# Designing a nanobody against ribosomal protein L7ae

The target, 50S ribosomal protein L7ae: MKNNEEKIYSFLGLAMRAGKIVSGDDSTLLELRRGNIKLVIIADDASDNTKKLFKDKSSFRNIPYVNFSTKLQLGLSLGKAPRAVLGIKDQGFSDKIMELINSMNK

The starting nanobody, numbered sequentially along its chain: EVQLLESGGGEVQPGGSLRLSCAASGFTLSSYPTSWYRQAPGKQREWVSVIWEDGDTFYAESVKGRFTISRDNAKNTLYLQMSSLRAEDTAVYYCVRISMYSEGGLYFHFDYWGQGTLVTVKP

Modelled complex:
Amino acid sequence: MKNNEEKIYSFLGLAMRAGKIVSGDDSTLLELRRGNIKLVIIADDASDNTKKLFKDKSSFRNIPYVNFSTKLQLGLSLGKAPRAVLGIKDQGFSDKIMELINSMNK
Amino acid sequence: EVQLLESGGGEVQPGGSLRLSCAASGFTLSSYPTSWYRQAPGKQREWVSVIWEDGDTFYAESVKGRFTISRDNAKNTLYLQMSSLRAEDTAVYYCVRISMYSEGGLYFHFDYWGQGTLVTVKP
Repeated sequence: MKNNEEKIYSFLGLAMRAGKIVSGDDSTLLELRRGNIKLVIIADDASDNTKKLFKDKSSFRNIPYVNFSTKLQLGLSLGKAPRAVLGIKDQGFSDKIMELINSMNK
Repeated sequence: EVQLLESGGGEVQPGGSLRLSCAASGFTLSSYPTSWYRQAPGKQREWVSVIWEDGDTFYAESVKGRFTISRDNAKNTLYLQMSSLRAEDTAVYYCVRISMYSEGGLYFHFDYWGQGTLVTVKP
């Protein structure tokens, strides 16, 4: 992997194929309500309404959330159409993704 | 042509150890992220471990501390050292190459899989 960003995208693909990611507004909101989400990722270019909705719903449940990447790139990493929102369903994957994002900001 | 061939599976007692091998041909193993997956009878395929090109590794929580992924670049071979094996580790184990492509953005395909090697941990 040439940099941490590319490692993050390959890891999202791994997590998707392991069944640990839900994507899309409706599916992610459903799983968030069910208590199955450990981290919410919101694309930087998601609409203001989408950003507010998922920030509010995640904060209410004390679930961490982060703004990262674009709808197009998030979708491509999962082998899907553009995705404004992802939910990570596994704590281990969540922790590693956050570690990688945080090290990219340094 | 790209090929991956797993070996080293077999029957073991609980608490035992095995080392799985994945011989790669048609590409340089250390130029791609590579991963182990497993599938127990009647269950969904489960991710086990990954090693990235830079040698960084990561493990599923269910195997962390018991399994070690590694590679030997001279032999172009990926390994999974398994120890403290449990009945729930019984599965067919697969290695996979993760290929990166660029078409308007970066995306990854899991397009080369081995045929699998069976690990059976006796009850």

All structures and binding outcomes here are computed predictions, not measurements.

## 1. Tyr32

What does phenylalanine in place of Tyr32 do, when this residue in the binder's CDR1 has no lasting contact with the target?

Prediction: The mutant scores about level with the starting design, which remains the reference. Phenylalanine makes no steady contact either, so the hydroxyl seems dispensable here.

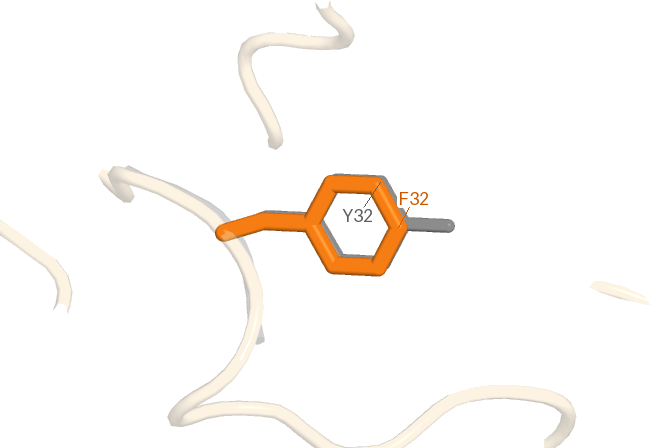
Phenylalanine (orange) in place of Tyr32 (gray), with no target residue (blue in other close-ups) near enough to draw. These views use one predicted model apiece and draw its polar contacts as dashes; a bond that most other predictions lack is treated as absent in the text.

## 2. Asp56, Met100, Tyr107 and Phe110

Binder Asp56 forms salt bridges with target Lys7 and Lys96. In CDR3, Met100 touches target Glu6, Tyr107 touches Leu76, and Phe110 covers Gly13, Leu14 and Arg17. What follows from phenylalanine in place of both Asp56 and Tyr107, tyrosine in place of Met100 and leucine in place of Phe110?

Prediction: The modelled interface deteriorates sharply, and the mutant cannot be placed reliably. Lost charge pairing may contribute, but no substitution is tested alone.

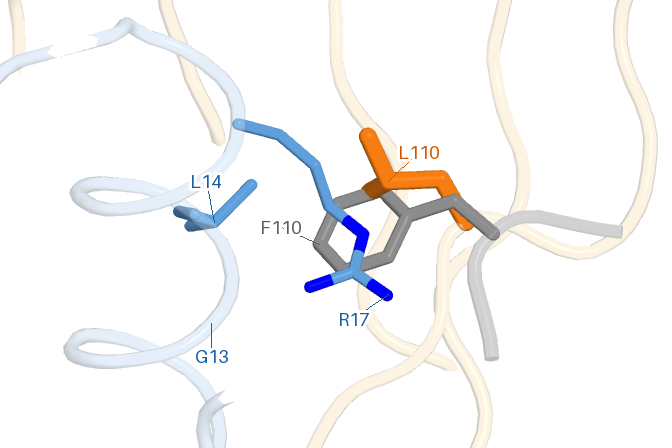
Leucine in place of Phe110, overlaid on the reference pose beside target Gly13, Leu14 and Arg17.

## 3. Trp52, Ile98, Ser99 and Phe108

Trp52, in CDR2, lies against target Met1, Lys7, Phe11 and Lys96 and hydrogen-bonds to Ser10. In CDR3, Ile98 meets target Leu14, Ser99 has no steady partner, and Phe108 meets Met1, Tyr9 and Ser10. What about phenylalanine in place of Trp52, threonine in place of both Ile98 and Ser99, and tyrosine in place of Phe108?

Prediction: Modelled binding is about unchanged, and the reference stays. The binder shifts, bringing Phe52 onto target Phe11 and Leu14, Tyr108 onto Leu76, and Thr98 just within reach of Ser10. Framework Tyr37 and Trp47 engage target Arg17, perhaps offsetting the lost salt bridges to Lys7.

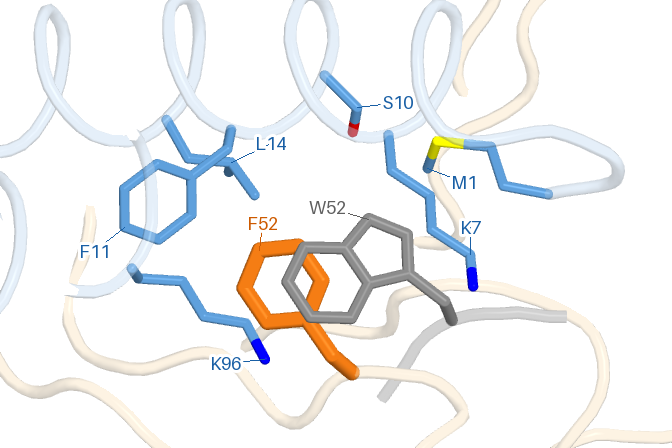
Phenylalanine in place of Trp52, with target Met1, Lys7, Ser10, Phe11, Leu14 and Lys96.

## 4. Phe108

Binder Phe108 rests on target Met1, Tyr9 and Ser10. How does leucine in place of Phe108 fare?

Prediction: This substitution is predicted to weaken binding greatly, leaving no dependable pose. Leucine is hydrophobic too, but probably cannot cover this surface as a flat ring does.

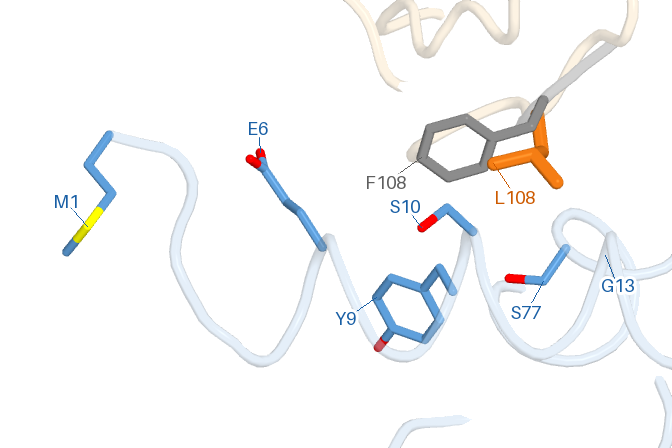
Leucine in place of Phe108, with target residues including Met1, Tyr9 and Ser10.

## 5. Glu103

Glu103, in the binder's CDR3, has no steady target contact. What happens with proline in place of Glu103?

Prediction: The mutant scores much like the reference and is not kept. Proline finds no partner, yet the pose moves. Binder Tyr37 gains a hydrogen bond to the backbone of target Leu14, while those to target Ser10 and Met1 disappear. Gains and losses may roughly cancel.

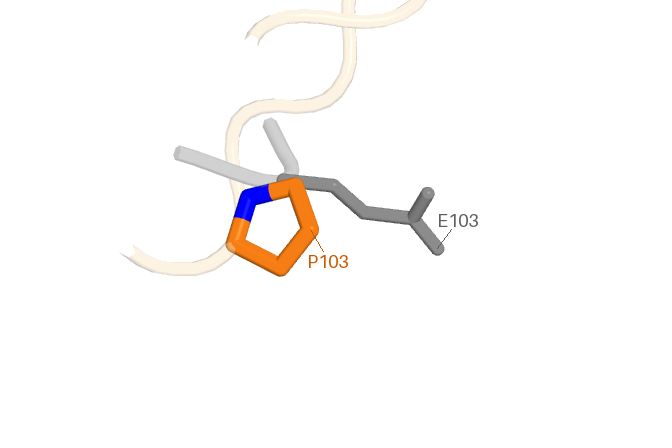
Proline in place of Glu103, with no target residue close enough to show.

## 6. Asp54, Ile98, Met100 and Phe108

Binder Asp54 pairs with target Lys7, Ile98 touches Leu14, Met100 touches Glu6, and Phe108 touches Met1, Tyr9 and Ser10. What comes of glutamate in place of Asp54, valine in place of Ile98, arginine in place of Met100 and tryptophan in place of Phe108?

Prediction: The set is predicted to destabilize the complex severely, and no trustworthy arrangement emerges. The bulkier tryptophan and arginine might crowd the target's first helix, though the cause is unresolved.

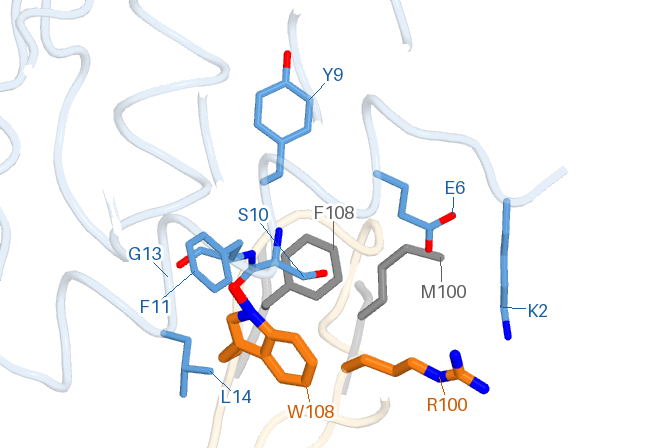
Tryptophan in place of Phe108 and arginine in place of Met100, near target Glu6, Tyr9, Ser10 and Leu14.

## 7. Trp52

Binder Trp52 touches target Met1, Lys7, Phe11 and Lys96 and hydrogen-bonds to Ser10. What does phenylalanine in place of Trp52 do by itself?

Prediction: The modelled interface improves, and this mutant becomes the reference. Phe52 settles on target Phe11 and Leu14 in a shifted pose. The salt bridges to target Lys7 go, but binder Asp54 now pairs with Lys96 and binder Tyr37 hydrogen-bonds to Arg17. The smaller, nonpolar ring probably suits this hydrophobic patch. In mutant 3, the accompanying substitutions apparently cancel the benefit.

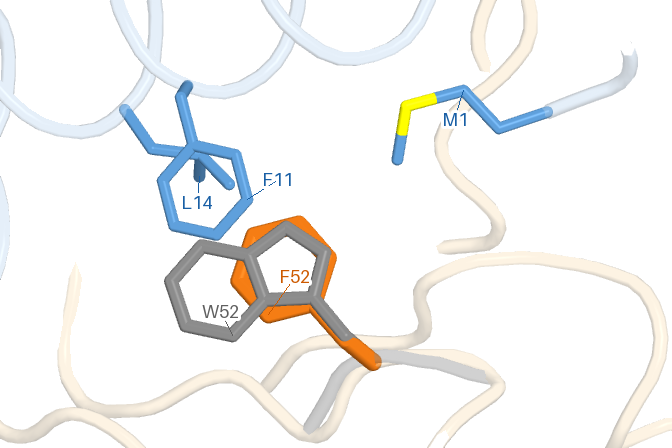
Phenylalanine in place of Trp52, with the old binder laid onto the new pose beside target Met1, Phe11 and Leu14.

## 8. Asp56, Leu106, Tyr107 and Phe108

In the new reference, binder Asp56 pairs with target Lys96, Leu106 touches Leu72 and Leu76, and Phe108 touches Leu76. Binder Tyr107 lies along target Glu5, Glu6 and Tyr9. What results from serine in place of Asp56, histidine in place of Leu106, tryptophan in place of Tyr107 and isoleucine in place of Phe108?

Prediction: The mutant scores far below the reference, with its position uncertain. Serine gives up a charge, and polar histidine may suit the target's leucines poorly, but these effects cannot be separated.

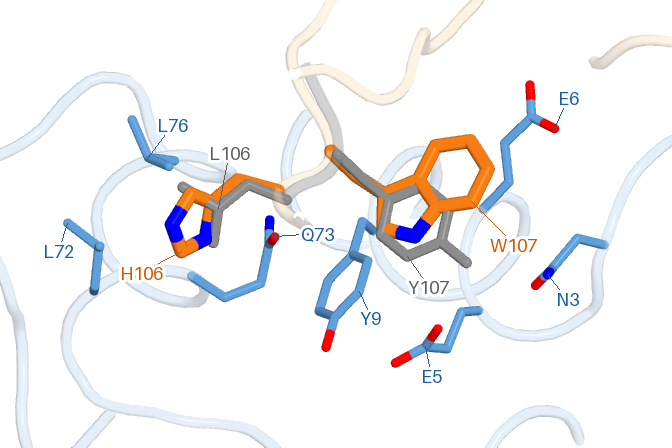
Tryptophan in place of Tyr107 and histidine in place of Leu106, near target Glu6, Tyr9, Leu72 and Leu76.

## 9. Phe52, Phe58, Leu106 and Tyr107

Binder Phe52 contacts target Phe11 and Leu14, while Phe58 contacts Phe11, Gly92 and Phe93. Leu106 sits on target Leu72 and Leu76, and Tyr107 on Glu5, Glu6 and Tyr9. What about lysine in place of Phe52, leucine in place of Phe58, threonine in place of Leu106 and valine in place of Tyr107?

Prediction: Binding is predicted to weaken drastically, and no reliable pose remains. Removing several rings while putting a charge against a hydrophobic patch is a plausible cause.

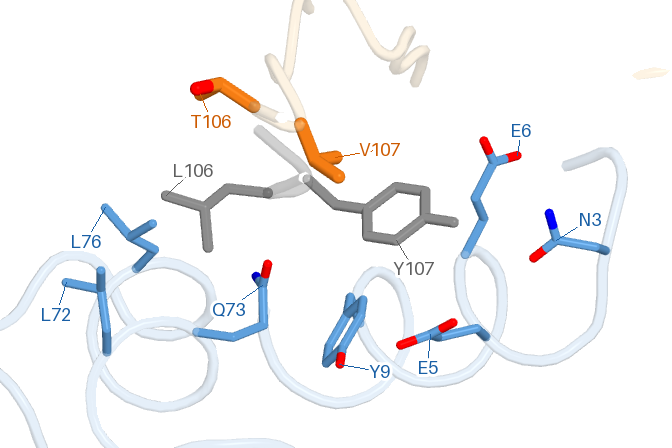
Valine in place of Tyr107 and threonine in place of Leu106, overlaid on the reference pose near target Tyr9, Leu72, Gln73 and Leu76.

## 10. Tyr107

Binder Tyr107 lies against target Glu5, Glu6 and Tyr9, and its backbone hydrogen-bonds to Gln73. What is the effect of valine in place of Tyr107 alone?

Prediction: The mutant scores below the reference. Valine keeps the backbone bond and touches target Tyr9 and Gln73, but seems too short to reach the glutamates. Binder Phe58 also loses target Gly92. The decline is smaller than in mutant 9, suggesting that the other substitutions there add to the damage.

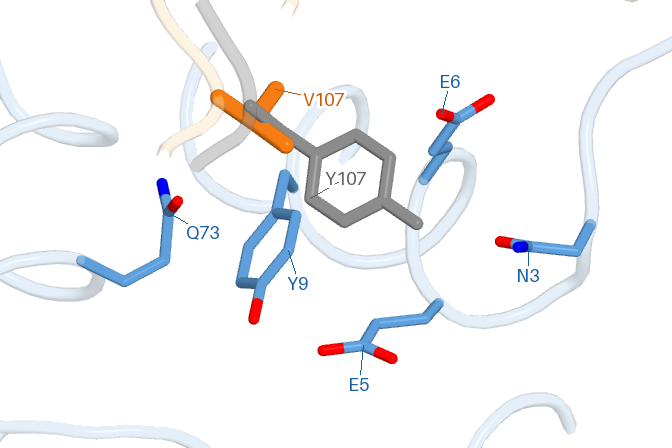
Valine in place of Tyr107, with target Asn3, Glu5, Glu6, Tyr9 and Gln73.

## 11. Asp56, Phe58, Phe108 and Asp111

Binder Asp56 and Asp111 form salt bridges with target Lys96 and Arg17, respectively. Phe58 meets target Phe11, Gly92 and Phe93, and Phe108 meets Leu76. What happens with glutamine in place of both Asp56 and Asp111, tyrosine in place of Phe58 and methionine in place of Phe108?

Prediction: The modelled interface deteriorates badly, leaving no contacts that can be trusted. Neutral glutamines cannot form salt bridges, which may explain part of the loss.

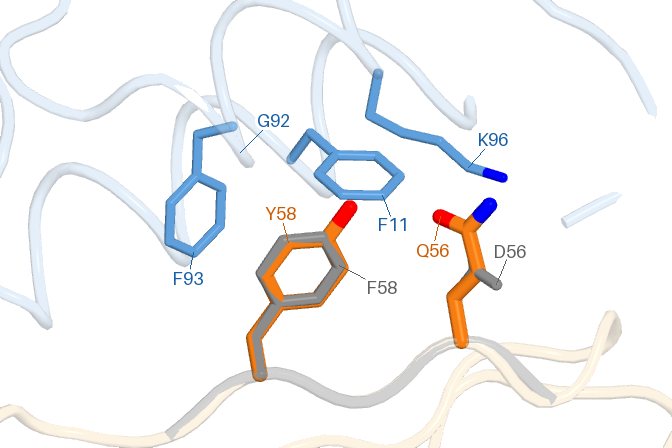
Tyrosine in place of Phe58 and glutamine in place of Asp56, overlaid on the reference pose by target Phe11, Gly92, Phe93 and Lys96.

## 12. Val50, Phe52, Phe58 and Ile98

Binder Val50 and Phe52 touch target Leu14, Phe52 and Phe58 share Phe11, and Ile98 grazes Ser10, Leu14 and Arg17. How does the binder respond to isoleucine in place of Val50, tyrosine in place of Phe52, histidine in place of Phe58 and leucine in place of Ile98?

Prediction: A large destabilization is predicted, with no convincing placement. The changes look conservative, but more polar rings may be unwelcome around target Phe11.

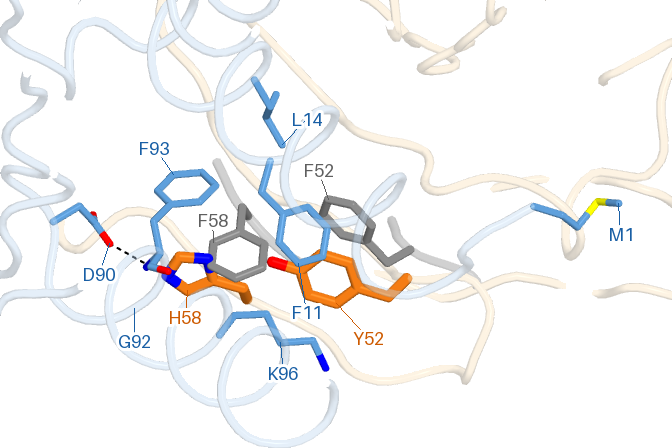
Histidine in place of Phe58 and tyrosine in place of Phe52, near target Phe11, Leu14, Phe93 and Lys96.

## 13. Val50, Ile98, Tyr107 and Phe108

Binder Val50 touches target Leu14, which Ile98 only brushes. Tyr107 lines target Glu5, Glu6 and Tyr9, and Phe108 touches Leu76. What follows from isoleucine in place of Val50, tyrosine in place of Ile98, threonine in place of Tyr107 and methionine in place of Phe108?

Prediction: This mutant scores far below the reference and has no well-defined pose. Shortening residue 107 probably contributes, as mutant 10 suggests, but the other substitutions may matter too.

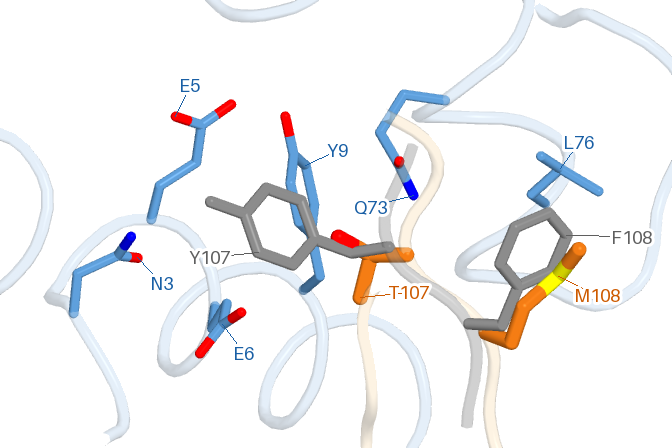
Threonine in place of Tyr107 and methionine in place of Phe108, near target Glu6, Tyr9, Gln73 and Leu76.

## 14. Asp54

Asp54, in the binder's CDR2, forms a salt bridge with target Lys96. What does tyrosine in place of Asp54 do?

Prediction: It is predicted to weaken binding greatly, and the binder's position becomes uncertain. A bulky neutral ring probably cannot stand in for a short carboxylate beside lysine.

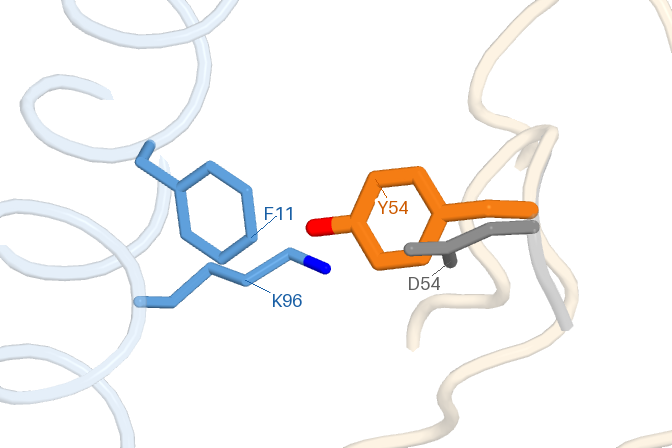
Tyrosine in place of Asp54, overlaid on the reference pose beside target Phe11 and Lys96.

## 15. Pro33, Glu53, Ile98 and Met100

Binder Pro33 and Glu53 have no steady partners in the reference. Ile98 skims target Ser10, Leu14 and Arg17, and Met100 touches Glu6. What comes of leucine in place of both Pro33 and Met100, proline in place of Glu53 and threonine in place of Ile98?

Prediction: The modelled interface improves greatly, making this the reference. Leu33 reaches from CDR1 to target Met1, Lys7, Ser10 and Phe11. Pro53 grazes target Lys7, Thr98 rests on Ser10, and Leu100 retains Glu6. Binder Phe52 trades target Leu14 for Lys96, while Tyr37 picks up Leu14. Leu33 may fill unused space against the helix, although no single substitution can take the credit.

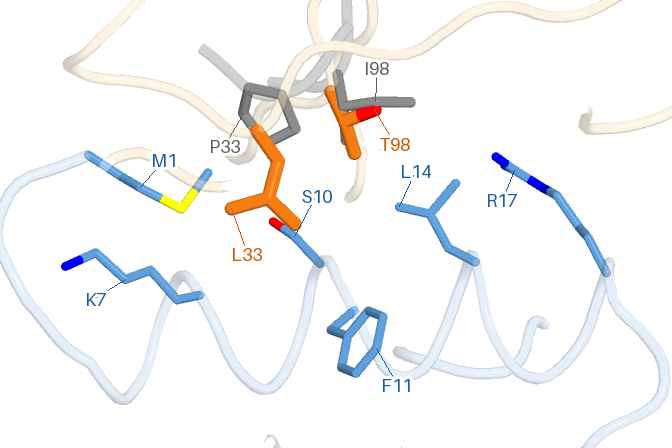
Leucine in place of Pro33 and threonine in place of Ile98, with target Met1, Lys7, Ser10, Phe11, Leu14 and Arg17.

## 16. Tyr32

Binder Tyr32 now lightly brushes target Met1. What happens with threonine in place of Tyr32?

Prediction: The mutant scores far below the reference. Threonine has no steady target contact, but losing so faint a touch does not explain the size of the drop.

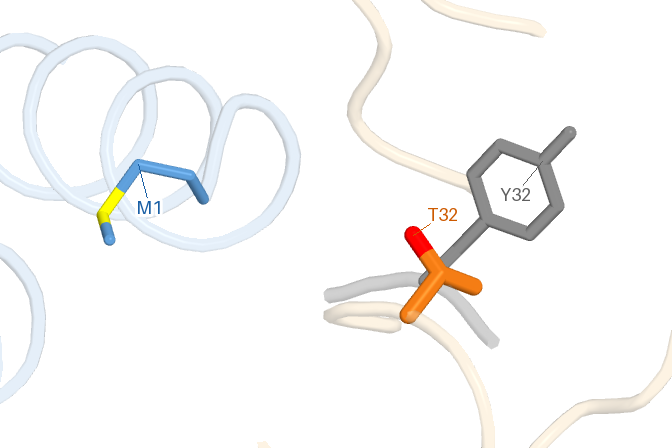
Threonine in place of Tyr32, near target Met1.

## 17. Tyr32

What about glutamate in place of Tyr32, at the same glancing contact with target Met1?

Prediction: It is predicted to destabilize the complex strongly. Glutamate finds no partner, and neighboring Leu33 loses target Ser10. Since phenylalanine is tolerated in the starting design, a ring here may help shape CDR1.

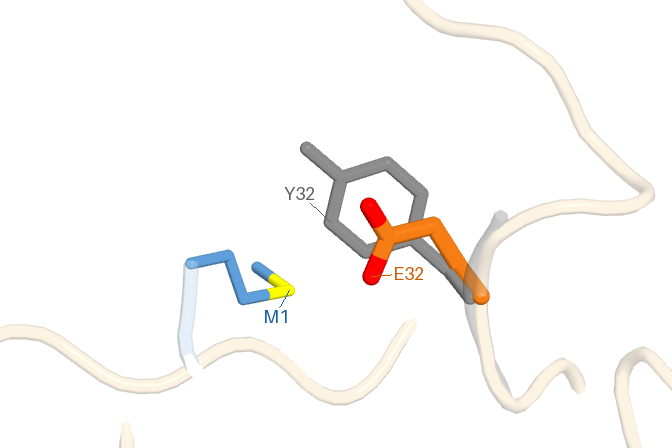
Glutamate in place of Tyr32, near target Met1.

## What the predictions favor

The best design is mutant 15, carrying Leu33, Phe52, Pro53, Thr98 and Leu100. It scores far above the start, with moderate confidence in its modelled interface.

Its sequence: EVQLLESGGGEVQPGGSLRLSCAASGFTLSSYLTSWYRQAPGKQREWVSVIFPDGDTFYAESVKGRFTISRDNAKNTLYLQMSSLRAEDTAVYYCVRTSLYSEGGLYFHFDYWGQGTLVTVKP

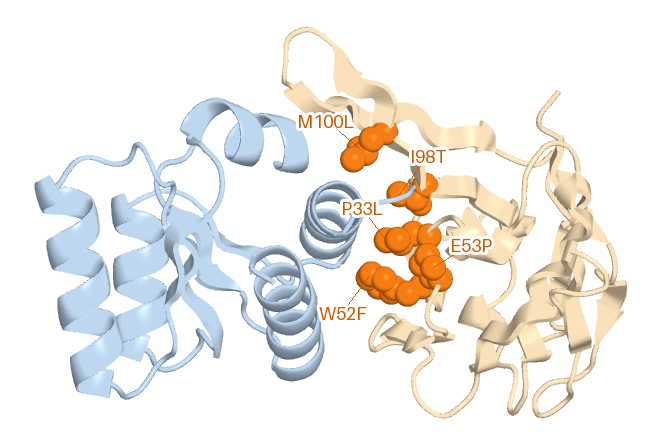
The final complex, with the target pale blue, the binder pale orange and side chains that differ from the start as orange spheres.

The predictions favor nonpolar cover for target Phe11, Leu14 and Phe93, supplied by binder Leu33, Trp47, Val50, Phe52 and Phe58. Phenylalanine is preferred to tryptophan at 52, whereas Leu33, Pro53, Thr98 and Leu100 are supported only as a group. In CDR3, they favor hydrophobic Leu106 and aromatic Phe108 against target Leu76, and the long ring of Tyr107 along Glu5, Glu6 and Tyr9.

Around this core, binder Asp54 and Asp56 supply negative charge for target Lys96, and Tyr37 hydrogen-bonds to Arg17. Single substitutions argue against trading Asp54 for a bulky neutral residue and against removing the rings at 32, 107 or 108. Combined substitutions suggest, less firmly, avoiding polar or charged side chains at 52, 58 and 106.